The target is 2-amino-4-hydroxy-6-hydroxymethyldihydropteridine pyrophosphokinase from Alphaproteobacteria.

Target sequence: MSLIALGSNLPGPGGSPRETVTAALEALPAQGIRVVACSAWYRSAPVPPSDQPWFVNGVARVAGPPDLTPADLLARLHAVEAAFGRRRDGTRNAARTLDLDLLDVEGRVLREGAPLLPHPRLTERAFVLLPLADVAPDWRHPVTGRSVSALIADLGPLTGIERMAADGKAPAS

Starting nanobody, numbered sequentially along its chain: QVQLQESGGGLVQAGGSLRLSCAASGNTSSISSMGWYRQAPGKEREFVAAIFRGGFTLYADSVKGRFTISRDNAKNTVYLQMNSLKPEDTAVYYCASGLQDYWGQGTQVTVSS

This is the structural model for those sequences.
């Protein structure tokens, strides 16, 4: 099981940040990455605080082809980012409309190179941990053994983040 | 379920144009986005273009500026207008739903030099 984070806070060629992360999710199969499950979307304030628009964030459980290395999976995520306009000509510092991060690849621990696994900052980020709990509530940090609920509790009070309404129909329970 | 049917492929000279169509039928209300993919012999399938709810579109770098995806919602049909075709555009072109739950059979595009 592999876990990726999606984020956007800038209008892209396709419109709103929500439309952008939704389109990115639907573009993953273009790179041979099958989407197994996706969290709700969350809105989050910029960290550190700034005048930038709020982010839309989510986490997806995905499966790549057999024998795909973490480095190859990361390269495919970068190809999706590039399709969303990452390849602006002119500067290394061009703004990005889409961020895709590897969080975990089958519990592997990679401490050097690219990618670092698990993602080194996932435990500090409510905008990662909350959607992670939606798609992998039983996930445990492969280094510390901490549960996702314990990691969320460690953040303390959660401000500047809210779960967005589902885009689907509400079922009768 | 959903059935996807491509048409419009064929043989064309370099610099020429083709328009591919993908007609969707069945339970089409469940489809929010449609994409075009292509696969040349001996190569991996690659993304070409996608159109999403609301008209948002994306293109692979290799086709940006030359190809245009569009949708006719009344006909449940997505089009790929391919201009300034190059020999490297030669491939079988497939349409698919956004999460690739549904695929067409593919249509051959051959660009001669």
């Amino acid at each position: 099981m592999s876990l990726i984070a999606l984020g956007s806070n800038l209008p892209g060629p396709g419109g709103s940040p929500r439309e952008t992360v939704t389109a990115a999710l639907e573009a993953l199969p273009a790179q041979g990455i099958r989407v197994v499950a996706c969290s709700a979307w969350y809105r989050s304030a910029p960290v550190p605080p700034s005048d930038q628009p709020w982010f839309v964030n989510g986490v997806a459980r995905v499966a790549g082809p057999p024998d795909l290395t973490p480095a190859d999976l990361l390269a495919r995520l970068h190809a999706v980012e590039a399709a969303f306009g990452r390849r602006r000509d002119g500067t290394r510092n061009a703004a990005r409309t889409l961020d895709l991060d590897l969080l975990d690849v089958e519990g592997r621990v990679l401490r050097e190179g690219a990618p670092l696994l698990p993602h080194p900052r996932l435990t500090e980020r409510a905008f990662v941990l909350l959607p992670l709990a939606d798609v992998a509530p039983d996930w445990r940090h492969p280094v510390t053994g901490r549960s996702v609920s314990a990691l969320i509790a460690d953040l303390g009070p959660l401000t500047g983040i809210e779960r967005m309404a589902a885009d689907g129909k509400a079922p009768a329970s | 379920q959903v059935q996807l049917q491509e048409s419009g492929g064929g043989l064309v000279q370099a610099g020429g144009s083709l328009r591919l169509s993908c007609a969707a039928s069945g339970n089409t209300s469940s489809i929010s986005s449609m994409g075009w993919y292509r696969q040349a012999p001996g190569k991996e399938r690659e993304f070409v273009a996608a159109i999403f709810r609301g008209g948002f579109t994306l293109y692979a770098d290799s086709v940006k500026g030359r190809f245009t995806i569009s949708r006719d919602n009344a006909k449940n049909t997505v089009y790929l207008q391919m201009n300034s075709l190059k020999p490297e555009d030669t491939a079988v072109y497939y349409c698919a739903s956004g999460l690739q739950d549904y695929w067409g059979q593919g249509t051959q595009v051959t660009v001669s030099s």

All structures and binding effects here are model predictions, and experiments might show otherwise.

## Design 1: L58F and L99R

The starting nanobody is our first template, the best design so far. By the model's reckoning, adding L58F in CDR2 and L99R in CDR3 gives a weaker binder. One leucine becomes aromatic and the other charged, but neither version docks convincingly, so contacts cannot explain the loss.

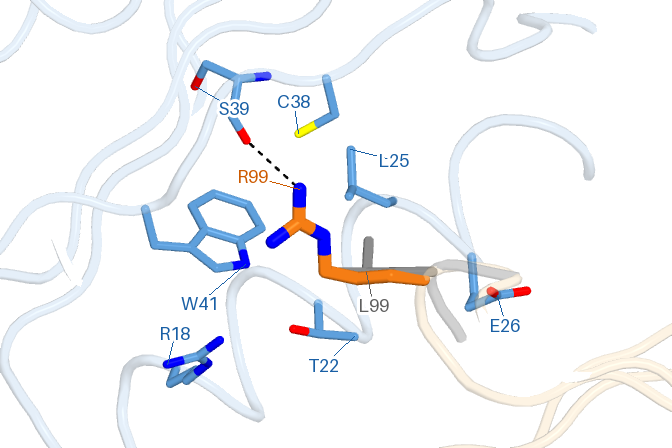
L99R near target T22, L25 and E26, with the old binder laid onto the new pose (old side chain gray, new orange, target residues blue). Dashes in these pictures mark polar contacts in a single prediction; some don't hold up in repeat predictions, and the text doesn't count them.

## Design 2: G98P

G98P, in CDR3, is predicted to render the binder less sticky toward the target. Proline restricts a backbone that glycine leaves flexible, which may matter here, but again there is no reliable pose to inspect.

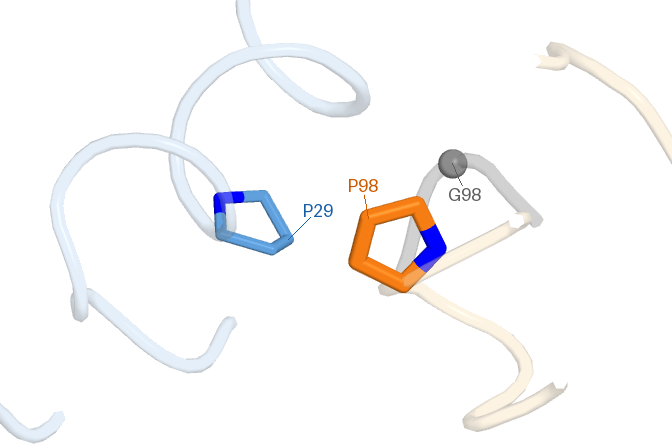
G98P and target P29, with the old binder laid onto the new pose.

## Design 3: G54R

For binding to the target, G54R in CDR2 is computed to be highly beneficial. A well-defined complex now appears, in which the new arginine forms a salt bridge with target E19. Glycine has no side chain to offer, so this charge pairing plausibly helps settle the loop. This design becomes the template.

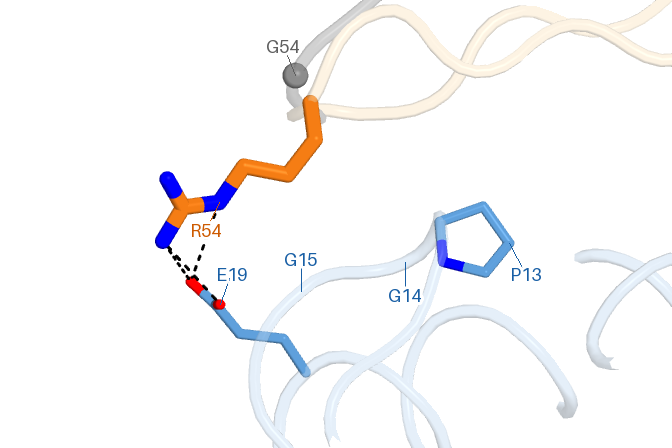
G54R with target P13, G14, G15 and E19, the old binder laid onto the new pose.

## Design 4: S33Y, L58Y and Q100F

The model rates the S33Y, L58Y, Q100F variant a far weaker binder than the template. Beforehand, S33 in CDR1 hydrogen-bonds to target E26, L58 grazes target A27 and A83, and Q100 in CDR3 rests against target P29. With aromatic rings at all three, the pose becomes uncertain. Crowding is possible, but we cannot assign it to one mutation.

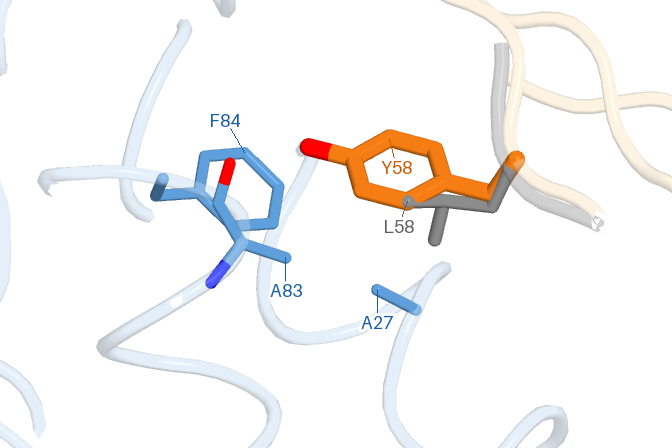
L58Y near target A27, A83 and F84, with the variant laid onto the earlier design's pose.

## Design 5: S32K and R54Y

Together, S32K in CDR1 and R54Y leave the binder much less sticky in the prediction. The template's S32 hydrogen-bonds to target E26, while R54 pairs with target E19. The variant has no dependable pose. Tyrosine cannot form that salt bridge, a likely cost, although the lysine may also contribute.

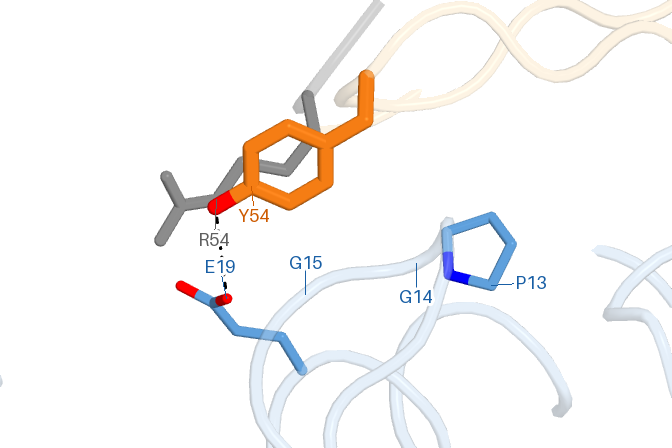
R54Y with target P13, G14, G15 and E19.

## Design 6: S32R, S33I and L99Y

For predicted binding, the combination of S32R, S33I and L99Y is very harmful. Both template serines hydrogen-bond to target E26, and L99 lies against target L25, E26 and V35. The mutations remove both serine hydroxyls and enlarge all three side chains, which may explain why the model can no longer place the binder with confidence.

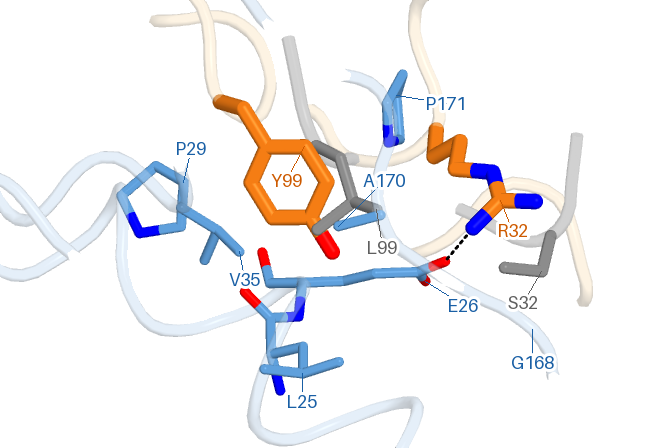
L99Y and S32R with target L25, E26, P29 and V35.

## Design 7: M34I, F56L and D101K

By the model's estimate, the M34I, F56L, D101K variant is a stronger binder than the template. Positions 34 in CDR1 and 101 in CDR3 make no lasting target contact before or after. In CDR2, F56 touches target P13, A83 and F84, whereas leucine keeps only F84. Binder Q100 also loses its packing against target P29. The contacts therefore do not explain the gain, and all three mutations carry forward.

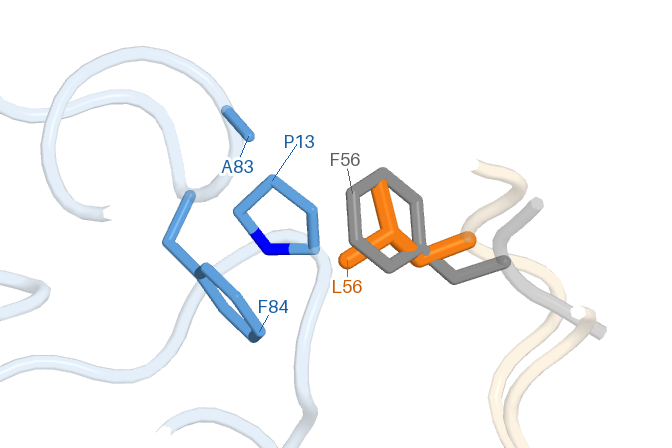
F56L with target P13, A83 and F84.

## Design 8: S32I and G98K

S32I with G98K is expected to make the binder stickier toward the target. Position 32 trades its hydrogen bond to target E26 for packing against target E19, T22 and A23, a stretch of helix whose methyl and methylene groups should suit isoleucine. Position 98 only brushes target E26, whether glycine or lysine.

Contacts shift elsewhere too. Binder R53 takes over the salt bridge to target E19 from R54 and hydrogen-bonds to the backbone of target G14. R54 leaves G14 and forms a backbone-to-backbone hydrogen bond with target P13, while L99 loses target V35. Neither mutation is tested alone, and both enter the template.

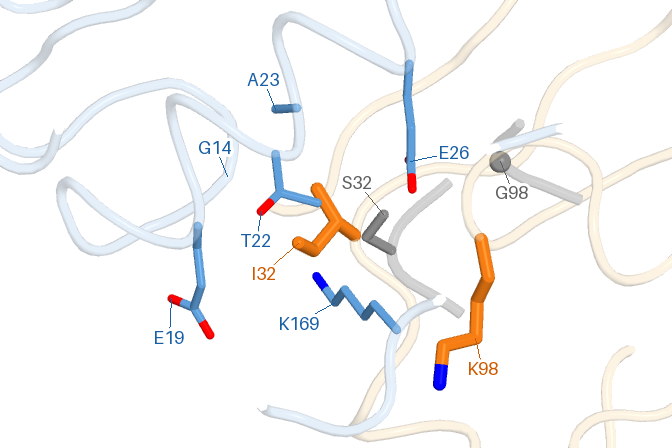
S32I and G98K with target E19, T22, A23 and E26.

## Design 9: I32P, S33R and K98H

The modelled effect of I32P, S33R and K98H on binding is severely harmful. In the template, I32 packs on the target helix, S33 hydrogen-bonds to target E26 through both backbone and side chain, and K98 scarcely reaches E26. No convincing pose survives. Proline could distort CDR1 just where it meets the helix, though the other mutations may share the blame.

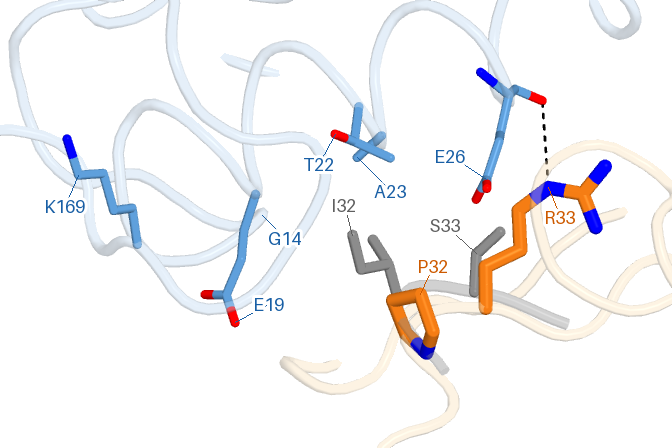
S33R and I32P with target E19, T22, A23 and E26.

## Design 10: S33R and Q100Y

As the model sees it, the S33R, Q100Y variant binds far more weakly than the template. In place of serine's hydrogen bonds to target E26, arginine makes a salt bridge with that residue, packs against it and hydrogen-bonds to its backbone. Position 100 goes from grazing target P29 to packing on target V35. These contacts look attractive and do not explain the loss. A new salt bridge is no guarantee of a better design.

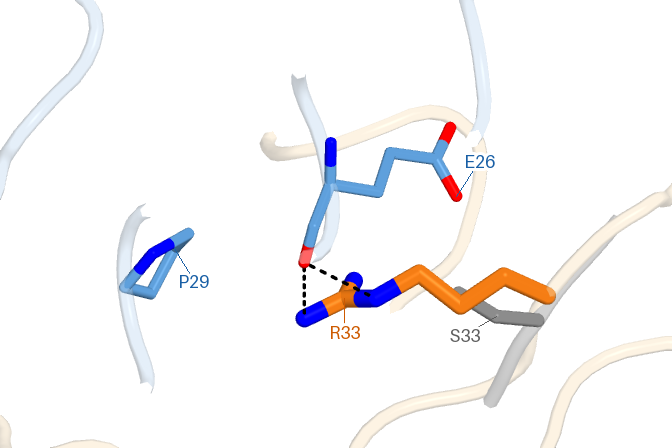
S33R with target E26 and P29.

## Design 11: F52R

F52R, in CDR2, makes the binder far less sticky in the calculation. The phenylalanine sits against target P13, A23, E26 and A27, bridging a loop and a helix, and with arginine the pose is no longer reliable. This single mutation suggests that the largely nonpolar patch suits a hydrophobic ring much better than a charged group, despite the glutamate nearby.

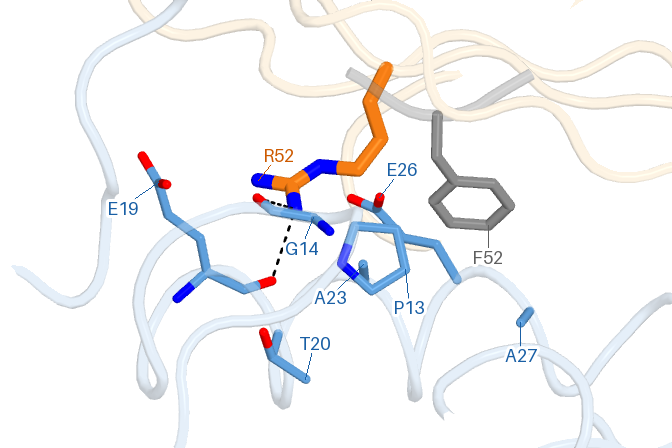
F52R with target P13, A23, E26 and A27.

## Design 12: S33K, K98H and K101L

For binding, S33K, K98H and K101L together are predicted to be very damaging. The model finds no trustworthy arrangement for this variant. Of the original residues, only S33 engages the target closely, through its hydrogen bonds to E26; K98 is marginal and K101 has no steady contact. That makes S33K the natural suspect, though it is not isolated.

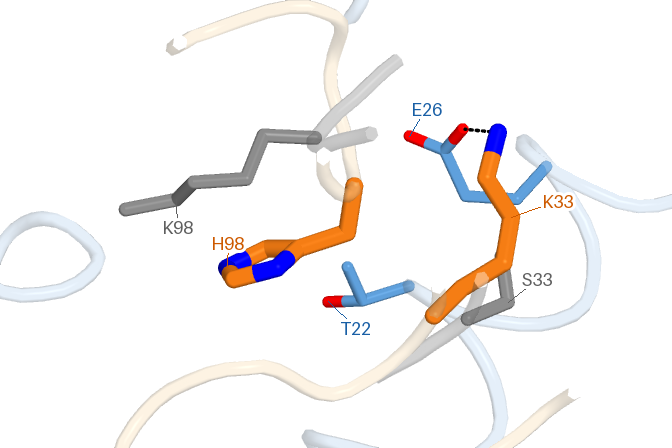
S33K and K98H with target T22 and E26.

## Design 13: L56N

The model judges the L56N variant a weaker binder than the template. Leucine at this point packs on target P13 and F84, while asparagine keeps only P13. Binder F52 also loses its packing on target E26. A polar amide is probably a poorer partner for the F84 ring than a hydrocarbon side chain.

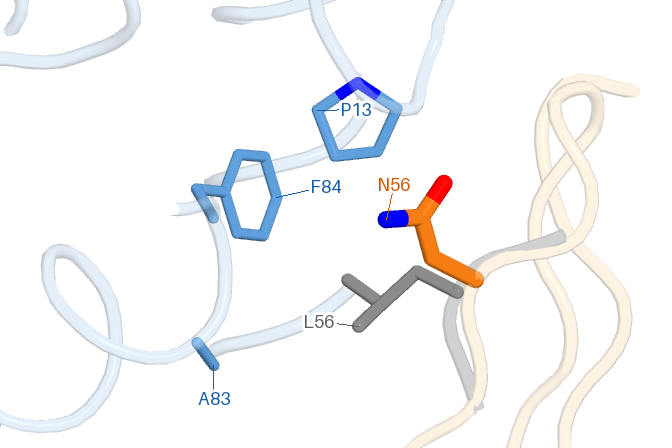
L56N with target P13, A83 and F84.

## Design 14: I32R, R53D and R54K

I32R, R53D and R54K render the binder much less sticky, according to the prediction. Position 32 gives up its helix packing and merely skims target E26. Position 53 loses its bonds to target G14 and E19, and aspartate would be expected to repel that glutamate. K54 lies against target G14 and G15, without the former backbone bond to P13. Any of these losses could contribute.

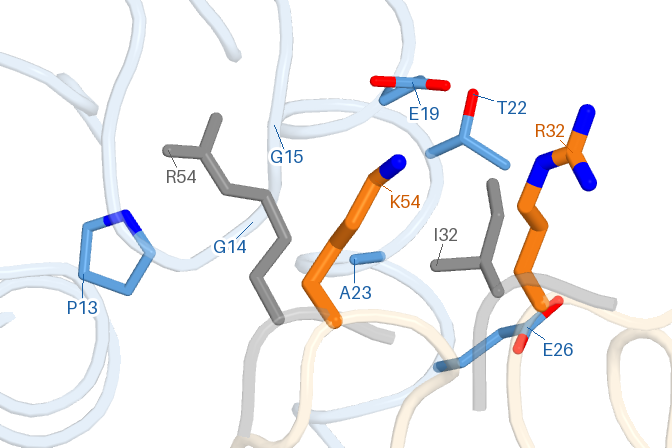
R54K and I32R with target P13, G14, G15, E19 and E26.

## Design 15: I32L, L56I and L58F

For computed binding, I32L, L56I and L58F are jointly very harmful. L32 keeps target T22 but loses E19 and A23. I56 retains target P13 and F84, and F58 adds target A83 to leucine's contacts with A27 and A30. Elsewhere, R54 gains packing on target G14, but the hydrogen bonds from binder R53, R54 and L99 to target G14, P13 and E26, respectively, disappear. Even conservative hydrophobic swaps can apparently shift the fit.

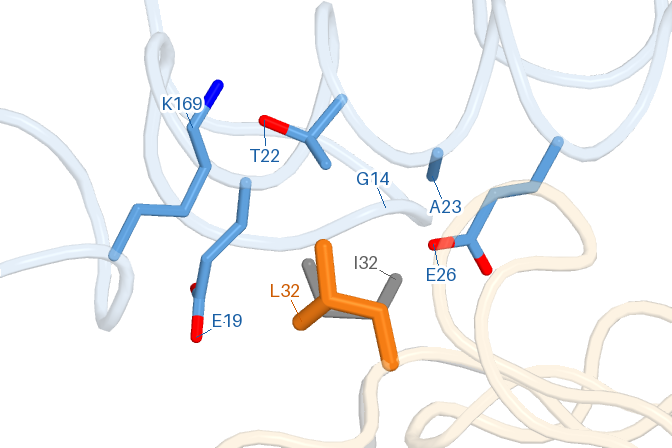
I32L with target E19, T22, A23 and E26.

## What the target asks of a binder

The best overall is design 8, which carries S32I, M34I, G54R, F56L, G98K and D101K. It has a confidently modelled interface and is predicted to bind far better than the starting nanobody.

Final sequence: QVQLQESGGGLVQAGGSLRLSCAASGNTSSIISIGWYRQAPGKEREFVAAIFRRGLTLYADSVKGRFTISRDNAKNTVYLQMNSLKPEDTAVYYCASKLQKYWGQGTQVTVSS

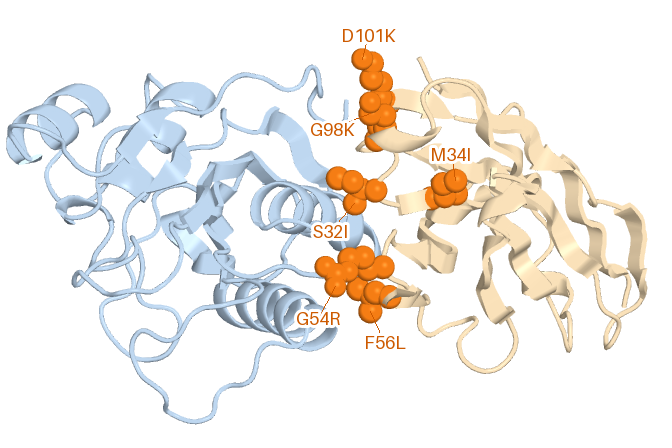
The whole final complex, with the target pale blue, the binder pale orange and side chains that differ from the start as orange spheres.

The predictions favor a binder that covers the target helix from E19 to A30 with nonpolar side chains while giving its glutamates polar partners. In CDR2, they favor arginines at 53 and 54, which engage target E19 and the P13–G14 backbone, phenylalanine at 52, and leucine at 56 against target P13 and F84. Single mutations support the choices at 52, 54 and 56.

The evidence elsewhere is less direct. The preferred design has isoleucine at 32 against target T22 and A23, and a small hydrogen-bonding serine at 33 for target E26. Binder L58 covers target A27 and A30, L99 meets target L25 and E26, and framework residues Y37 and F47 rest on target P29.

The predictions argue against arginine at 52 and asparagine at 56. They also disfavor every design with a larger residue at 33, an aromatic at 58 or 100, or a replacement for L99, although those mutations always come with others. Extra bulk or charge is not rewarded merely for adding contacts.